# Reading a nanobody interface, edit by edit

The starting design is a 126-residue nanobody that sits against a largely helical patch of a polymerase nucleotidyl transferase domain-containing protein from Hyphomicrobiales. Every structure and outcome here is predicted, and none rests on a binding measurement.

Target: MLQRQPDFPPLFELGFHHLSMEAIEDKCVNQFPLSSTRKLIMEGFRRFVERLADCGVDGEIWVDGSFTTEKIDPKDIDVVVRCDGTRYNADERYREIVNWVIENQKAELKCDSYALLEYPEGHELHEEGGWWHAYWKVKWGFSREEDPKGIVVVKLEGEPK

Starting design: QVQLVESGGGPVEAGGSLRLSCAASGRINSRYVMAWFRQAPGKEREFLSVLNLEYDIISIADSVKGRFTMSRDPAKITVYLQMNGLKPEDTAVYYCAAVKFNPKLRVFDPAQYDDWGQGTQVTVSS

Structure prediction before any mutation:
Amino acid sequence: MLQRQPDFPPLFELGFHHLSMEAIEDKCVNQFPLSSTRKLIMEGFRRFVERLADCGVDGEIWVDGSFTTEKIDPKDIDVVVRCDGTRYNADERYREIVNWVIENQKAELKCDSYALLEYPEGHELHEEGGWWHAYWKVKWGFSREEDPKGIVVVKLEGEPK
Amino acid sequence: QVQLVESGGGPVEAGGSLRLSCAASGRINSRYVMAWFRQAPGKEREFLSVLNLEYDIISIADSVKGRFTMSRDPAKITVYLQMNGLKPEDTAVYYCAAVKFNPKLRVFDPAQYDDWGQGTQVTVSS
């Protein structure tokens, strides 16, 4: 393992932590009055979530990275959007918004974004989706020093306009 | 450039076992995905198993689940396919493949893989 910048202490214990956008702001922004970056990151994340919801995307967003640690000035927020793979394959409008996530919104919205496409049991892509689910869970459930840490989960309630 | 060399194939009796190895060299590291495929005469390549080298995330195809397992050497980039309960229908050329990780991969799809070994023949007799 190459030597890297030390991880900061996580804000969340091991496990999935289901939080509202307001609770995320309280814990990850309002508790950091000296941060010069966290308010702008949260603003970008709110716009990211709003766009997904406006386009009818529902499900979960997994949040991780230094934004969920004690680091005063993280550069972005790491997000994985759990997406309906059946809709992705069948619905061009849904596919376009998910592709927008996949193009990564770090530069414009401070969201280092990825999509996790999942398929129901019995679907030919179910096992592959499961492999990716396990990948993100393992990647984000540990620090670079392999210490367990929590993953924040935001429920995405899609109501297309 | 990545080089992949499979070994461990050969003739085996039905019900027997074989362990295939794939030694990787060149510009390969833990940010790669490695997979096993096989191709029987007159058929398309069939996905068997995949491993993410960074986190050891493994998937095995349903057709061989319970009989085949994938593993790796923690000290070097060598992956293994342990094949138990072999049947005549397992007769095929077995291929190791690799691709640099990116989050858009269709990891069960052989078209996604950039580097391939030459293959090793497995022949299961009755």
């Amino acid at each position: 393992m190459l030597q890297r910048q030390p991880d900061f202490p996580p804000l969340f214990e091991l496990g999935f932590h289901h939080l509202s956008m307001e609770a995320i702001e309280d814990k990850c922004v309002n508790q950091f009055p000296l941060s010069s970056t966290r308010k702008l990151i949260m603003e970008g994340f709110r716009r990211f979530v709003e766009r997904l919801a406006d386009c009818g995307v529902d499900g979960e967003i997994w949040v991780d990275g230094s934004f969920t640690t004690e680091k005063i000035d993280p550069k972005d927020i790491d997000v994985v959007v759990r997406c309906d793979g059946t809709r992705y394959n069948a619905d061009e409008r849904y596919r376009e918004i998910v592709n927008w996530v996949i193009e990564n919104q770090k530069a414009e919205l401070k969201c280092d974004s990825y999509a996790l496409l999942e398929y129901p049991e019995g679907h030919e892509l179910h096992e592959e989706g499961g492999w990716w689910h396990a990948y993100w869970k393992v990647k984000w459930g540990f620090s670079r020093e392999e210490d367990p840490k929590g993953i924040v989960v935001v429920k995405l309630e899609g109501e297309p306009k | 450039q990545v080089q992949l060399v499979e070994s461990g194939g050969g003739p085996v009796e039905a019900g027997g076992s074989l362990r295939l190895s794939c030694a990787a060299s060149g510009r390969i590291n833990s940010r790669y995905v490695m997979a096993w495929f096989r191709q029987a005469p007159g058929k398309e390549r069939e996905f068997l198993s995949v491993l993410n080298l960074e986190y050891d995330i493994i998937s095995i195809a349903d057709s061989v689940k319970g009989r085949f397992t994938m593993s790796r050497d923690p000290a070097k980039i060598t992956v293994y396919l342990q094949m138990n309960g072999l049947k005549p229908e397992d007769t095929a050329v077995y291929y190791c493949a690799a691709v640099k990780f990116n989050p858009k991969l269709r990891v069960f799809d052989p078209a996604q893989y950039d580097d391939w070994g030459q293959g090793t023949q497995v022949t299961v007799s009755s």

Residues are numbered sequentially along each chain, without antibody-specific numbering. The binder's CDR2 loop lies along target Trp131, Ala134, Tyr135, Val138 and Lys139. Its CDR3 loop reaches target Trp132, Trp136, Tyr114 and Ile102, as well as the acidic Glu127 and Glu128. Binder Arg106 forms a salt bridge with Glu128, and framework Lys65 forms one with Glu127, which also lies near the like-charged binder Asp62.

Each variant edits the binder and is compared with the current lead, initially the starting design.

## 1. Positions 59 and 101

What follows from changing serine 59 to arginine in CDR2 and phenylalanine 101 to histidine in CDR3?

Prediction: The variant is far inferior by the score and is dropped. Ser59 originally rests against target Trp131, and Phe101 against target Trp132 and Tyr135. No reliable pose emerges afterwards. A long cation may crowd this aromatic surface, or a more polar ring may suit it poorly.

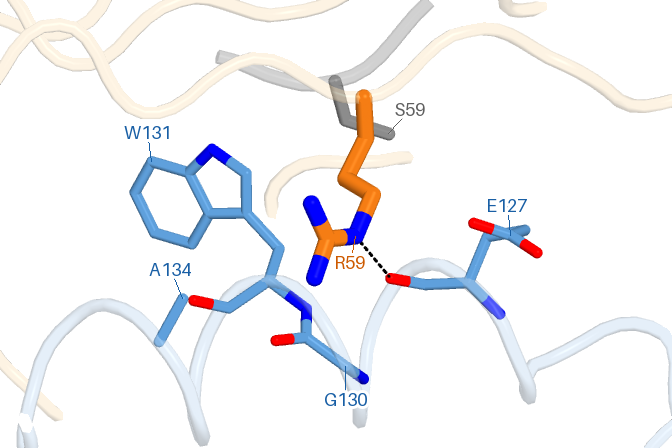
Serine 59 to arginine near target Glu127, Trp131 and Ala134, with the old side chain gray, the new one orange and target residues blue. Dashes in these pictures mark polar contacts in a single prediction; a bond that most other predictions lack is treated as absent in the text.

## 2. Positions 31 and 52

How does the design fare with arginine 31 to asparagine in CDR1 and asparagine 52 to histidine in CDR2?

Prediction: Predicted affinity is higher, and this variant becomes the current lead. Neither residue at 31 makes lasting contact with the target. His52 touches target Trp131 and Tyr135, as Asn52 does. Its ring may fit these aromatics better, but the unchanged partners do not establish which edit helps.

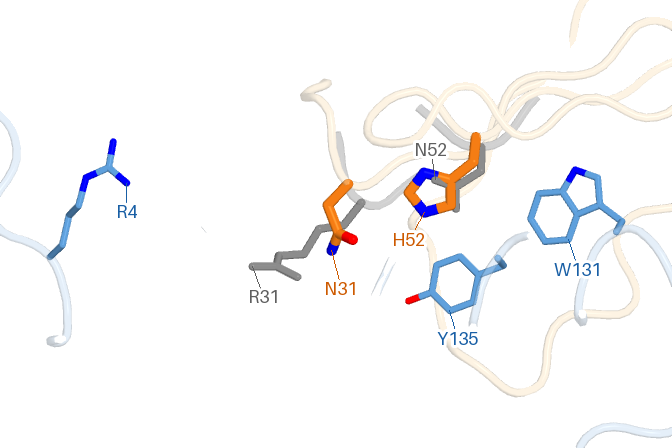
Asparagine 52 to histidine and arginine 31 to asparagine, with target Arg4, Trp131 and Tyr135.

## 3. Positions 50 and 105

What about valine 50 to isoleucine in CDR2, with leucine 105 to alanine in CDR3?

Prediction: The pair is expected to reduce affinity, so the lead stays. Ile50 keeps the contact with target Trp131. Ala105 only grazes target Trp132, losing the backbone hydrogen bond seen with leucine. Binder Val107 shifts its packing from target Glu128 to Trp132, and new contacts form elsewhere. A side-chain edit may thus disturb a backbone bond by reshaping its loop.

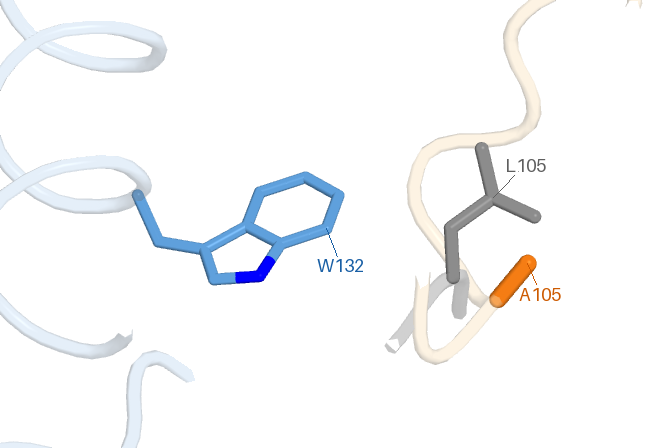
Leucine 105 to alanine beside target Trp132.

## 4. Positions 57 and 108

What happens with isoleucine 57 to leucine in CDR2 and phenylalanine 108 to leucine in CDR3?

Prediction: This variant is inferior by the score and is set aside. Leu57 preserves the backbone hydrogen bond to target Trp131 and most packing, but no longer reaches target Val138. Leu108 keeps target Glu128 and loses Glu127, which gains a hydrogen bond from binder Ser59. Both replacements remain hydrophobic, suggesting that shape matters too.

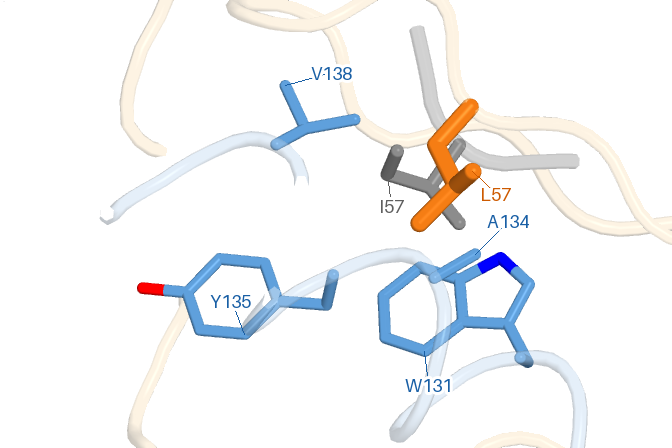
Isoleucine 57 to leucine among target Trp131, Ala134, Tyr135 and Val138.

## 5. Positions 101 and 102

How does CDR3 respond to phenylalanine 101 to isoleucine and asparagine 102 to aspartate?

Prediction: These edits are predicted to improve binding, and both pass into the new lead. Ile101 meets target Trp131, Trp132 and Tyr135, just as Phe101 does in the preceding lead. Position 102 still only brushes Trp132. Additional packing joins binder Val33 to Trp131, Val107 to Trp132, and Arg106 to target Glu128. The smaller side chain at 101 may let its neighbors settle closer, though aspartate could also contribute.

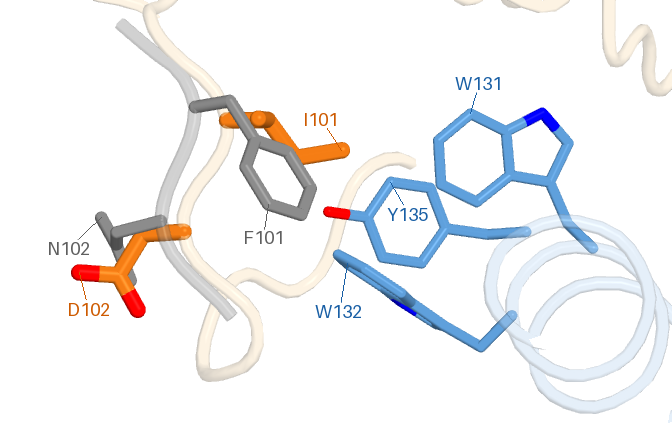
Phenylalanine 101 to isoleucine and asparagine 102 to aspartate, with target Trp131, Trp132 and Tyr135.

## 6. Positions 59 and 104

What comes of serine 59 to tryptophan, together with lysine 104 to phenylalanine in CDR3?

Prediction: Predicted affinity is much lower, and neither edit is kept. Trp59 retains target Trp131 and adds Gly130 and Glu127, hydrogen bonding to the latter. Phe104 extends from target Ile102 to Leu117. These richer contacts do not explain the decline, although accommodating the bulky rings may carry a cost.

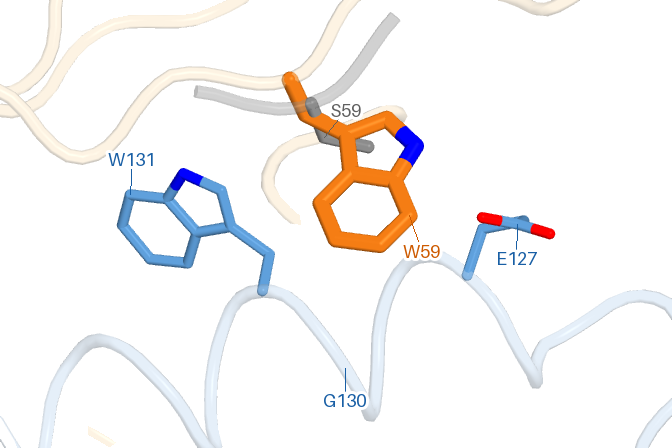
Serine 59 to tryptophan beside target Glu127, Gly130 and Trp131.

## 7. Positions 55 and 105

Suppose the edits are tyrosine 55 to aspartate in CDR2 and leucine 105 to aspartate?

Prediction: The variant scores far below the lead and is discarded. In the lead, Tyr55 covers target Tyr135, Val138 and Lys139, while Leu105 has its backbone bond to target Trp132. The edited binder cannot be placed with confidence. Carboxylates are costly to strip of water, which may make them poor partners for these largely nonpolar surfaces.

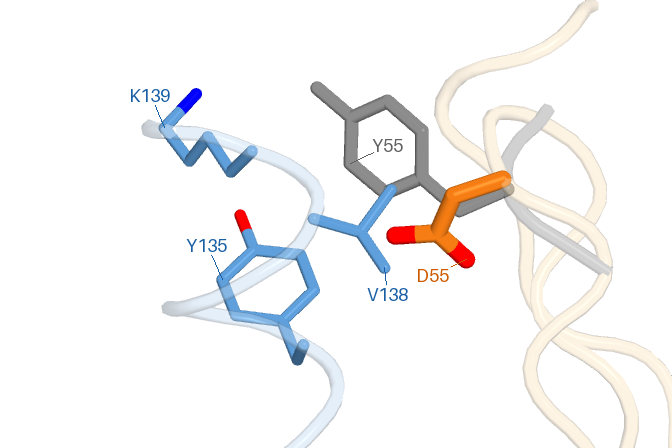
Tyrosine 55 to aspartate, laid onto the earlier design's pose, near target Tyr135, Val138 and Lys139.

## 8. Positions 59 and 108

What is the effect of serine 59 to proline and phenylalanine 108 to proline?

Prediction: Binding is predicted to be severely impaired, so the lead stands. Ser59 normally touches target Trp131, and Phe108 lies across target Glu127 and Glu128. The variant's placement is uncertain. Proline restricts the backbone and removes its amide hydrogen, so either edit could distort its loop.

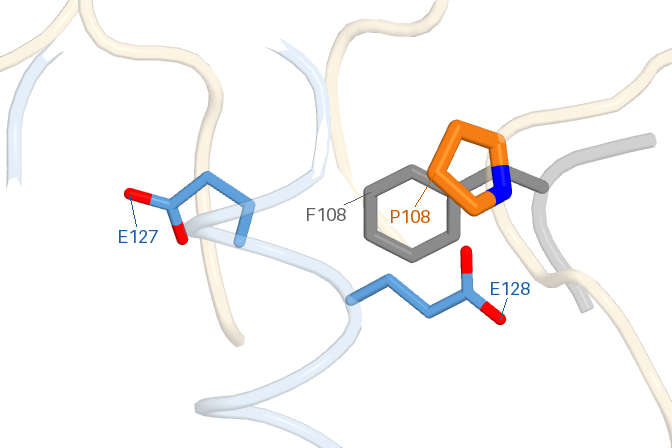
Phenylalanine 108 to proline near target Glu127 and Glu128.

## 9. Positions 52 and 103

Where do histidine 52 to serine and, in CDR3, proline 103 to leucine take the design?

Prediction: Expected affinity falls, and the edits are left behind. Ser52 keeps target Trp131 but loses Tyr135. Leu103 adds target Trp132 and Tyr135 to proline's partners, Tyr114 and Trp136. Meanwhile, binder Val33 and Ile101 lose Trp131, and Ile57 loses Tyr135. Looser packing around these aromatics may outweigh leucine's reach.

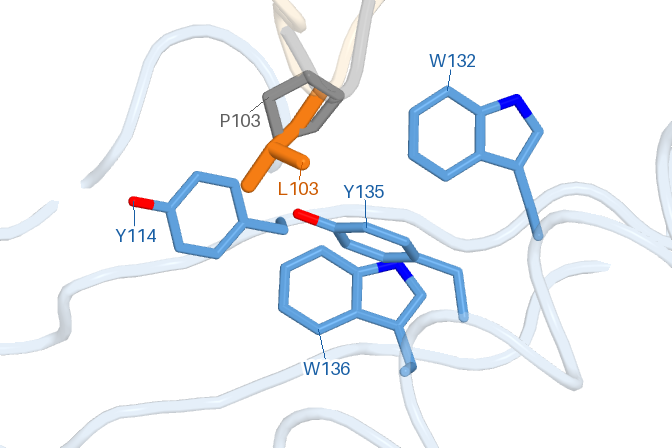
Proline 103 to leucine among target Tyr114, Trp132, Tyr135 and Trp136.

## 10. Positions 102 and 104

What do aspartate 102 to threonine and lysine 104 to leucine do?

Prediction: Predicted affinity is essentially unchanged, and the lead is retained. Thr102, like aspartate, hardly meets target Trp132. Leu104 keeps lysine's contact with target Ile102 and adds Tyr88 and Leu117, but binder Pro103 leaves target Tyr114 and Trp136. One hydrophobic patch seems to be traded for another.

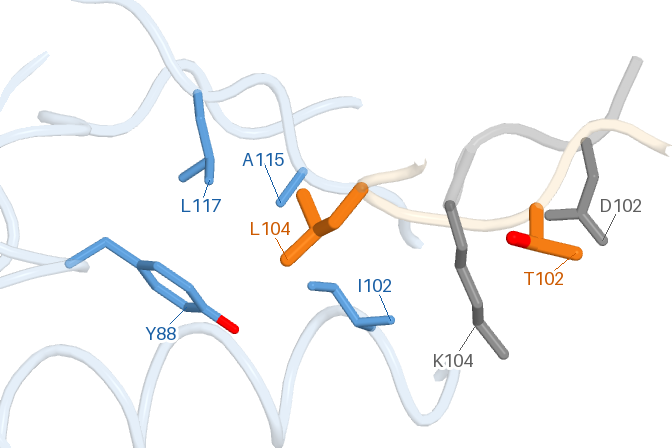
Lysine 104 to leucine and aspartate 102 to threonine, with target Tyr88, Ile102 and Leu117.

## 11. Positions 52 and 101

How does histidine 52 to serine fare alongside isoleucine 101 to leucine?

Prediction: The score is about level, leaving the lead in place. Ser52 again loses target Tyr135, while Leu101 holds target Trp132 and Tyr135 but loses Trp131. Binder Val33 and Ile57 shed the same contacts as in variant 9. Those losses evidently can be tolerated, which points tentatively to Leu103 as that variant's liability.

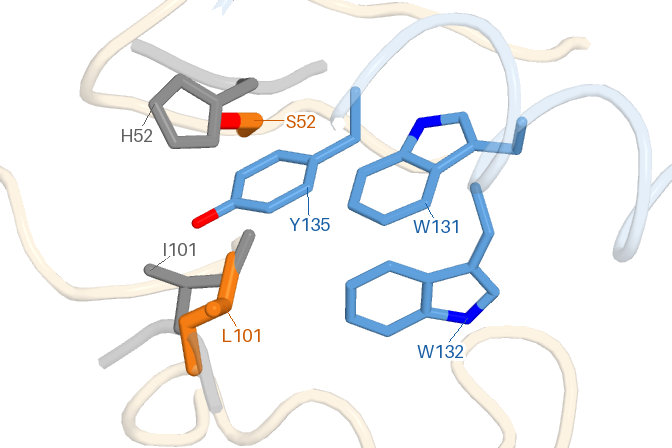
Isoleucine 101 to leucine and histidine 52 to serine, with target Trp131, Trp132 and Tyr135.

## 12. Positions 101 and 106

What results from isoleucine 101 to lysine and arginine 106 to leucine, both in CDR3?

Prediction: The pair is expected to reduce affinity sharply and is rejected. No dependable pose is found. Lysine brings a charge to the position lying among target Trp131, Trp132 and Tyr135. Arg106 packs against target Leu125 and Glu128, and leucine cannot reproduce its salt bridge to the glutamate. Either change could be responsible.

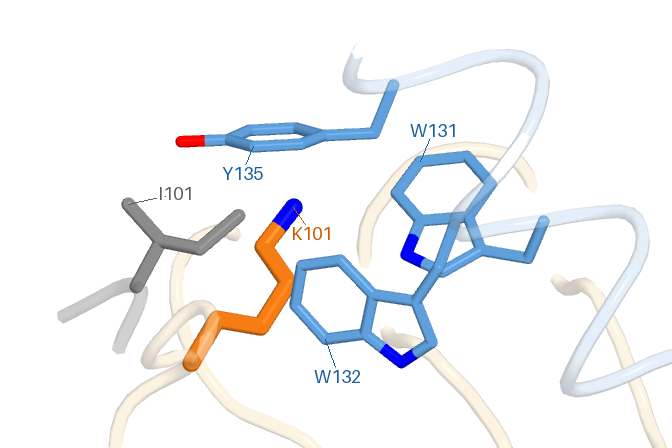
Isoleucine 101 to lysine near target Trp131, Trp132 and Tyr135.

## 13. Positions 55 and 108

What if tyrosine 55 to valine accompanies phenylalanine 108 to leucine?

Prediction: Predicted affinity is lower, so the lead carries on. Val55 touches target Tyr135 and Val138 but falls short of Lys139. Leu108 keeps target Glu127 and Glu128, adding a backbone hydrogen bond to Glu128. However, binder Arg106 loses its salt bridge, Val107 its packing against Glu128, and Ile57 its contact with Tyr135. The aromatic rings may help position their neighbors.

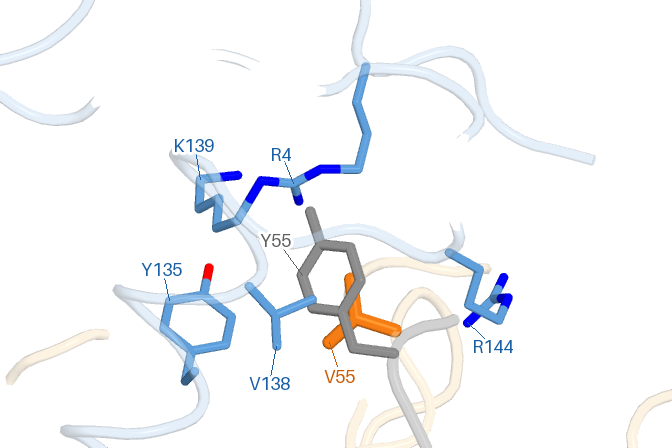
Tyrosine 55 to valine near target Tyr135, Val138 and Lys139.

## 14. Positions 103 and 106

How do proline 103 to leucine and arginine 106 to aspartate compare with the lead?

Prediction: They are far inferior by the score and go no further. Leu103 again adds target Trp132 and Tyr135. Asp106 replaces the salt bridge with a negative charge close to target Glu128. The backbone bonds from binder Leu105 to Trp132 and Val107 to Glu128 also disappear. Repulsion plausibly displaces the loop, perhaps compounded by losing proline's rigidity.

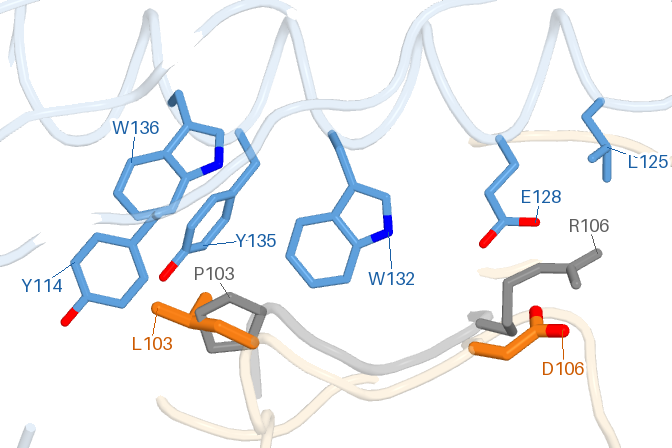
Proline 103 to leucine and arginine 106 to aspartate, with target Tyr114, Glu128, Trp132 and Trp136.

## 15. Positions 55 and 108

What follows tyrosine 55 to glycine with phenylalanine 108 to tyrosine?

Prediction: This combination is predicted to impair binding greatly and is not adopted. Gly55 gives up target Tyr135 and Lys139 and scarcely reaches Val138, while binder Val33 loses target Trp131. Tyr108 preserves phenylalanine's packing and adds a hydrogen bond to the backbone of target Glu128. The missing side chain at 55 is the likelier cause.

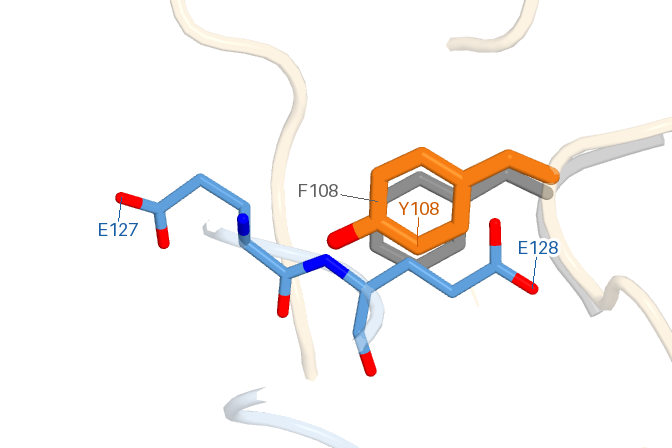
Phenylalanine 108 to tyrosine beside target Glu127 and Glu128.

## 16. Positions 52 and 58

What happens in CDR2 with histidine 52 to asparagine and isoleucine 58 to threonine?

Prediction: Expected affinity stays about the same, as does the lead. Asn52 keeps target Trp131 and Tyr135, and position 58 remains marginal to Trp131, although binder Ile101 loses that contact. Restoring asparagine at little apparent cost cautions against crediting histidine alone for variant 2.

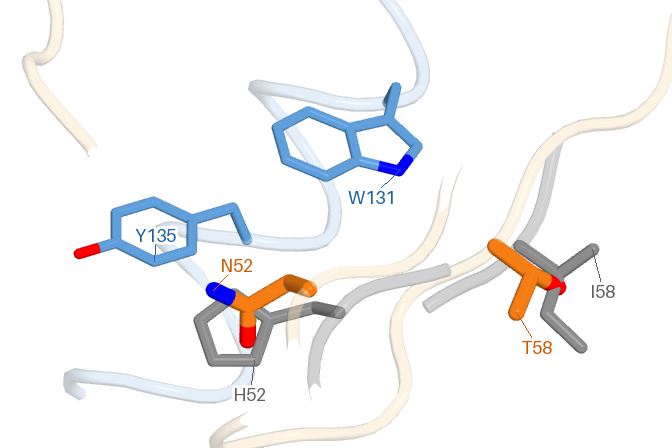
Histidine 52 to asparagine and isoleucine 58 to threonine, with target Trp131 and Tyr135.

## What the predictions favor

The best design is variant 5, carrying Asn31, His52, Ile101 and Asp102. It is far superior to the start by the score, and its modelled interface is confident.

Final design: QVQLVESGGGPVEAGGSLRLSCAASGRINSNYVMAWFRQAPGKEREFLSVLHLEYDIISIADSVKGRFTMSRDPAKITVYLQMNGLKPEDTAVYYCAAVKIDPKLRVFDPAQYDDWGQGTQVTVSS

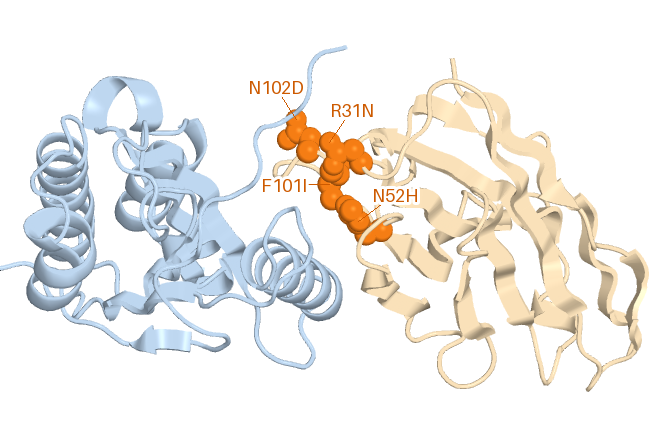
The whole final complex, with the target pale blue, the binder pale orange and side chains that differ from the start as orange spheres.

Because edits come in pairs, individual preferences remain inferences. The predictions favor close nonpolar packing around target Trp131, Trp132 and Tyr135, with an aliphatic residue at binder position 101, isoleucine at 57 and a broad tyrosine at 55. At the acidic edge, they favor binder Arg106 opposite target Glu128, with Phe108 alongside and Lys65 paired with target Glu127. They also favor a CDR3 shape that retains Pro103 and the backbone hydrogen bonds of Leu105 and Val107.

Binder positions 52, 58, 102 and 104 appear more forgiving. The changes to avoid are replacing the small Ser59 with bulk or proline, putting charge at 55, 101 or 105, shrinking 55, and removing or reversing the charge at 106. Extra contacts alone do not ensure higher predicted affinity.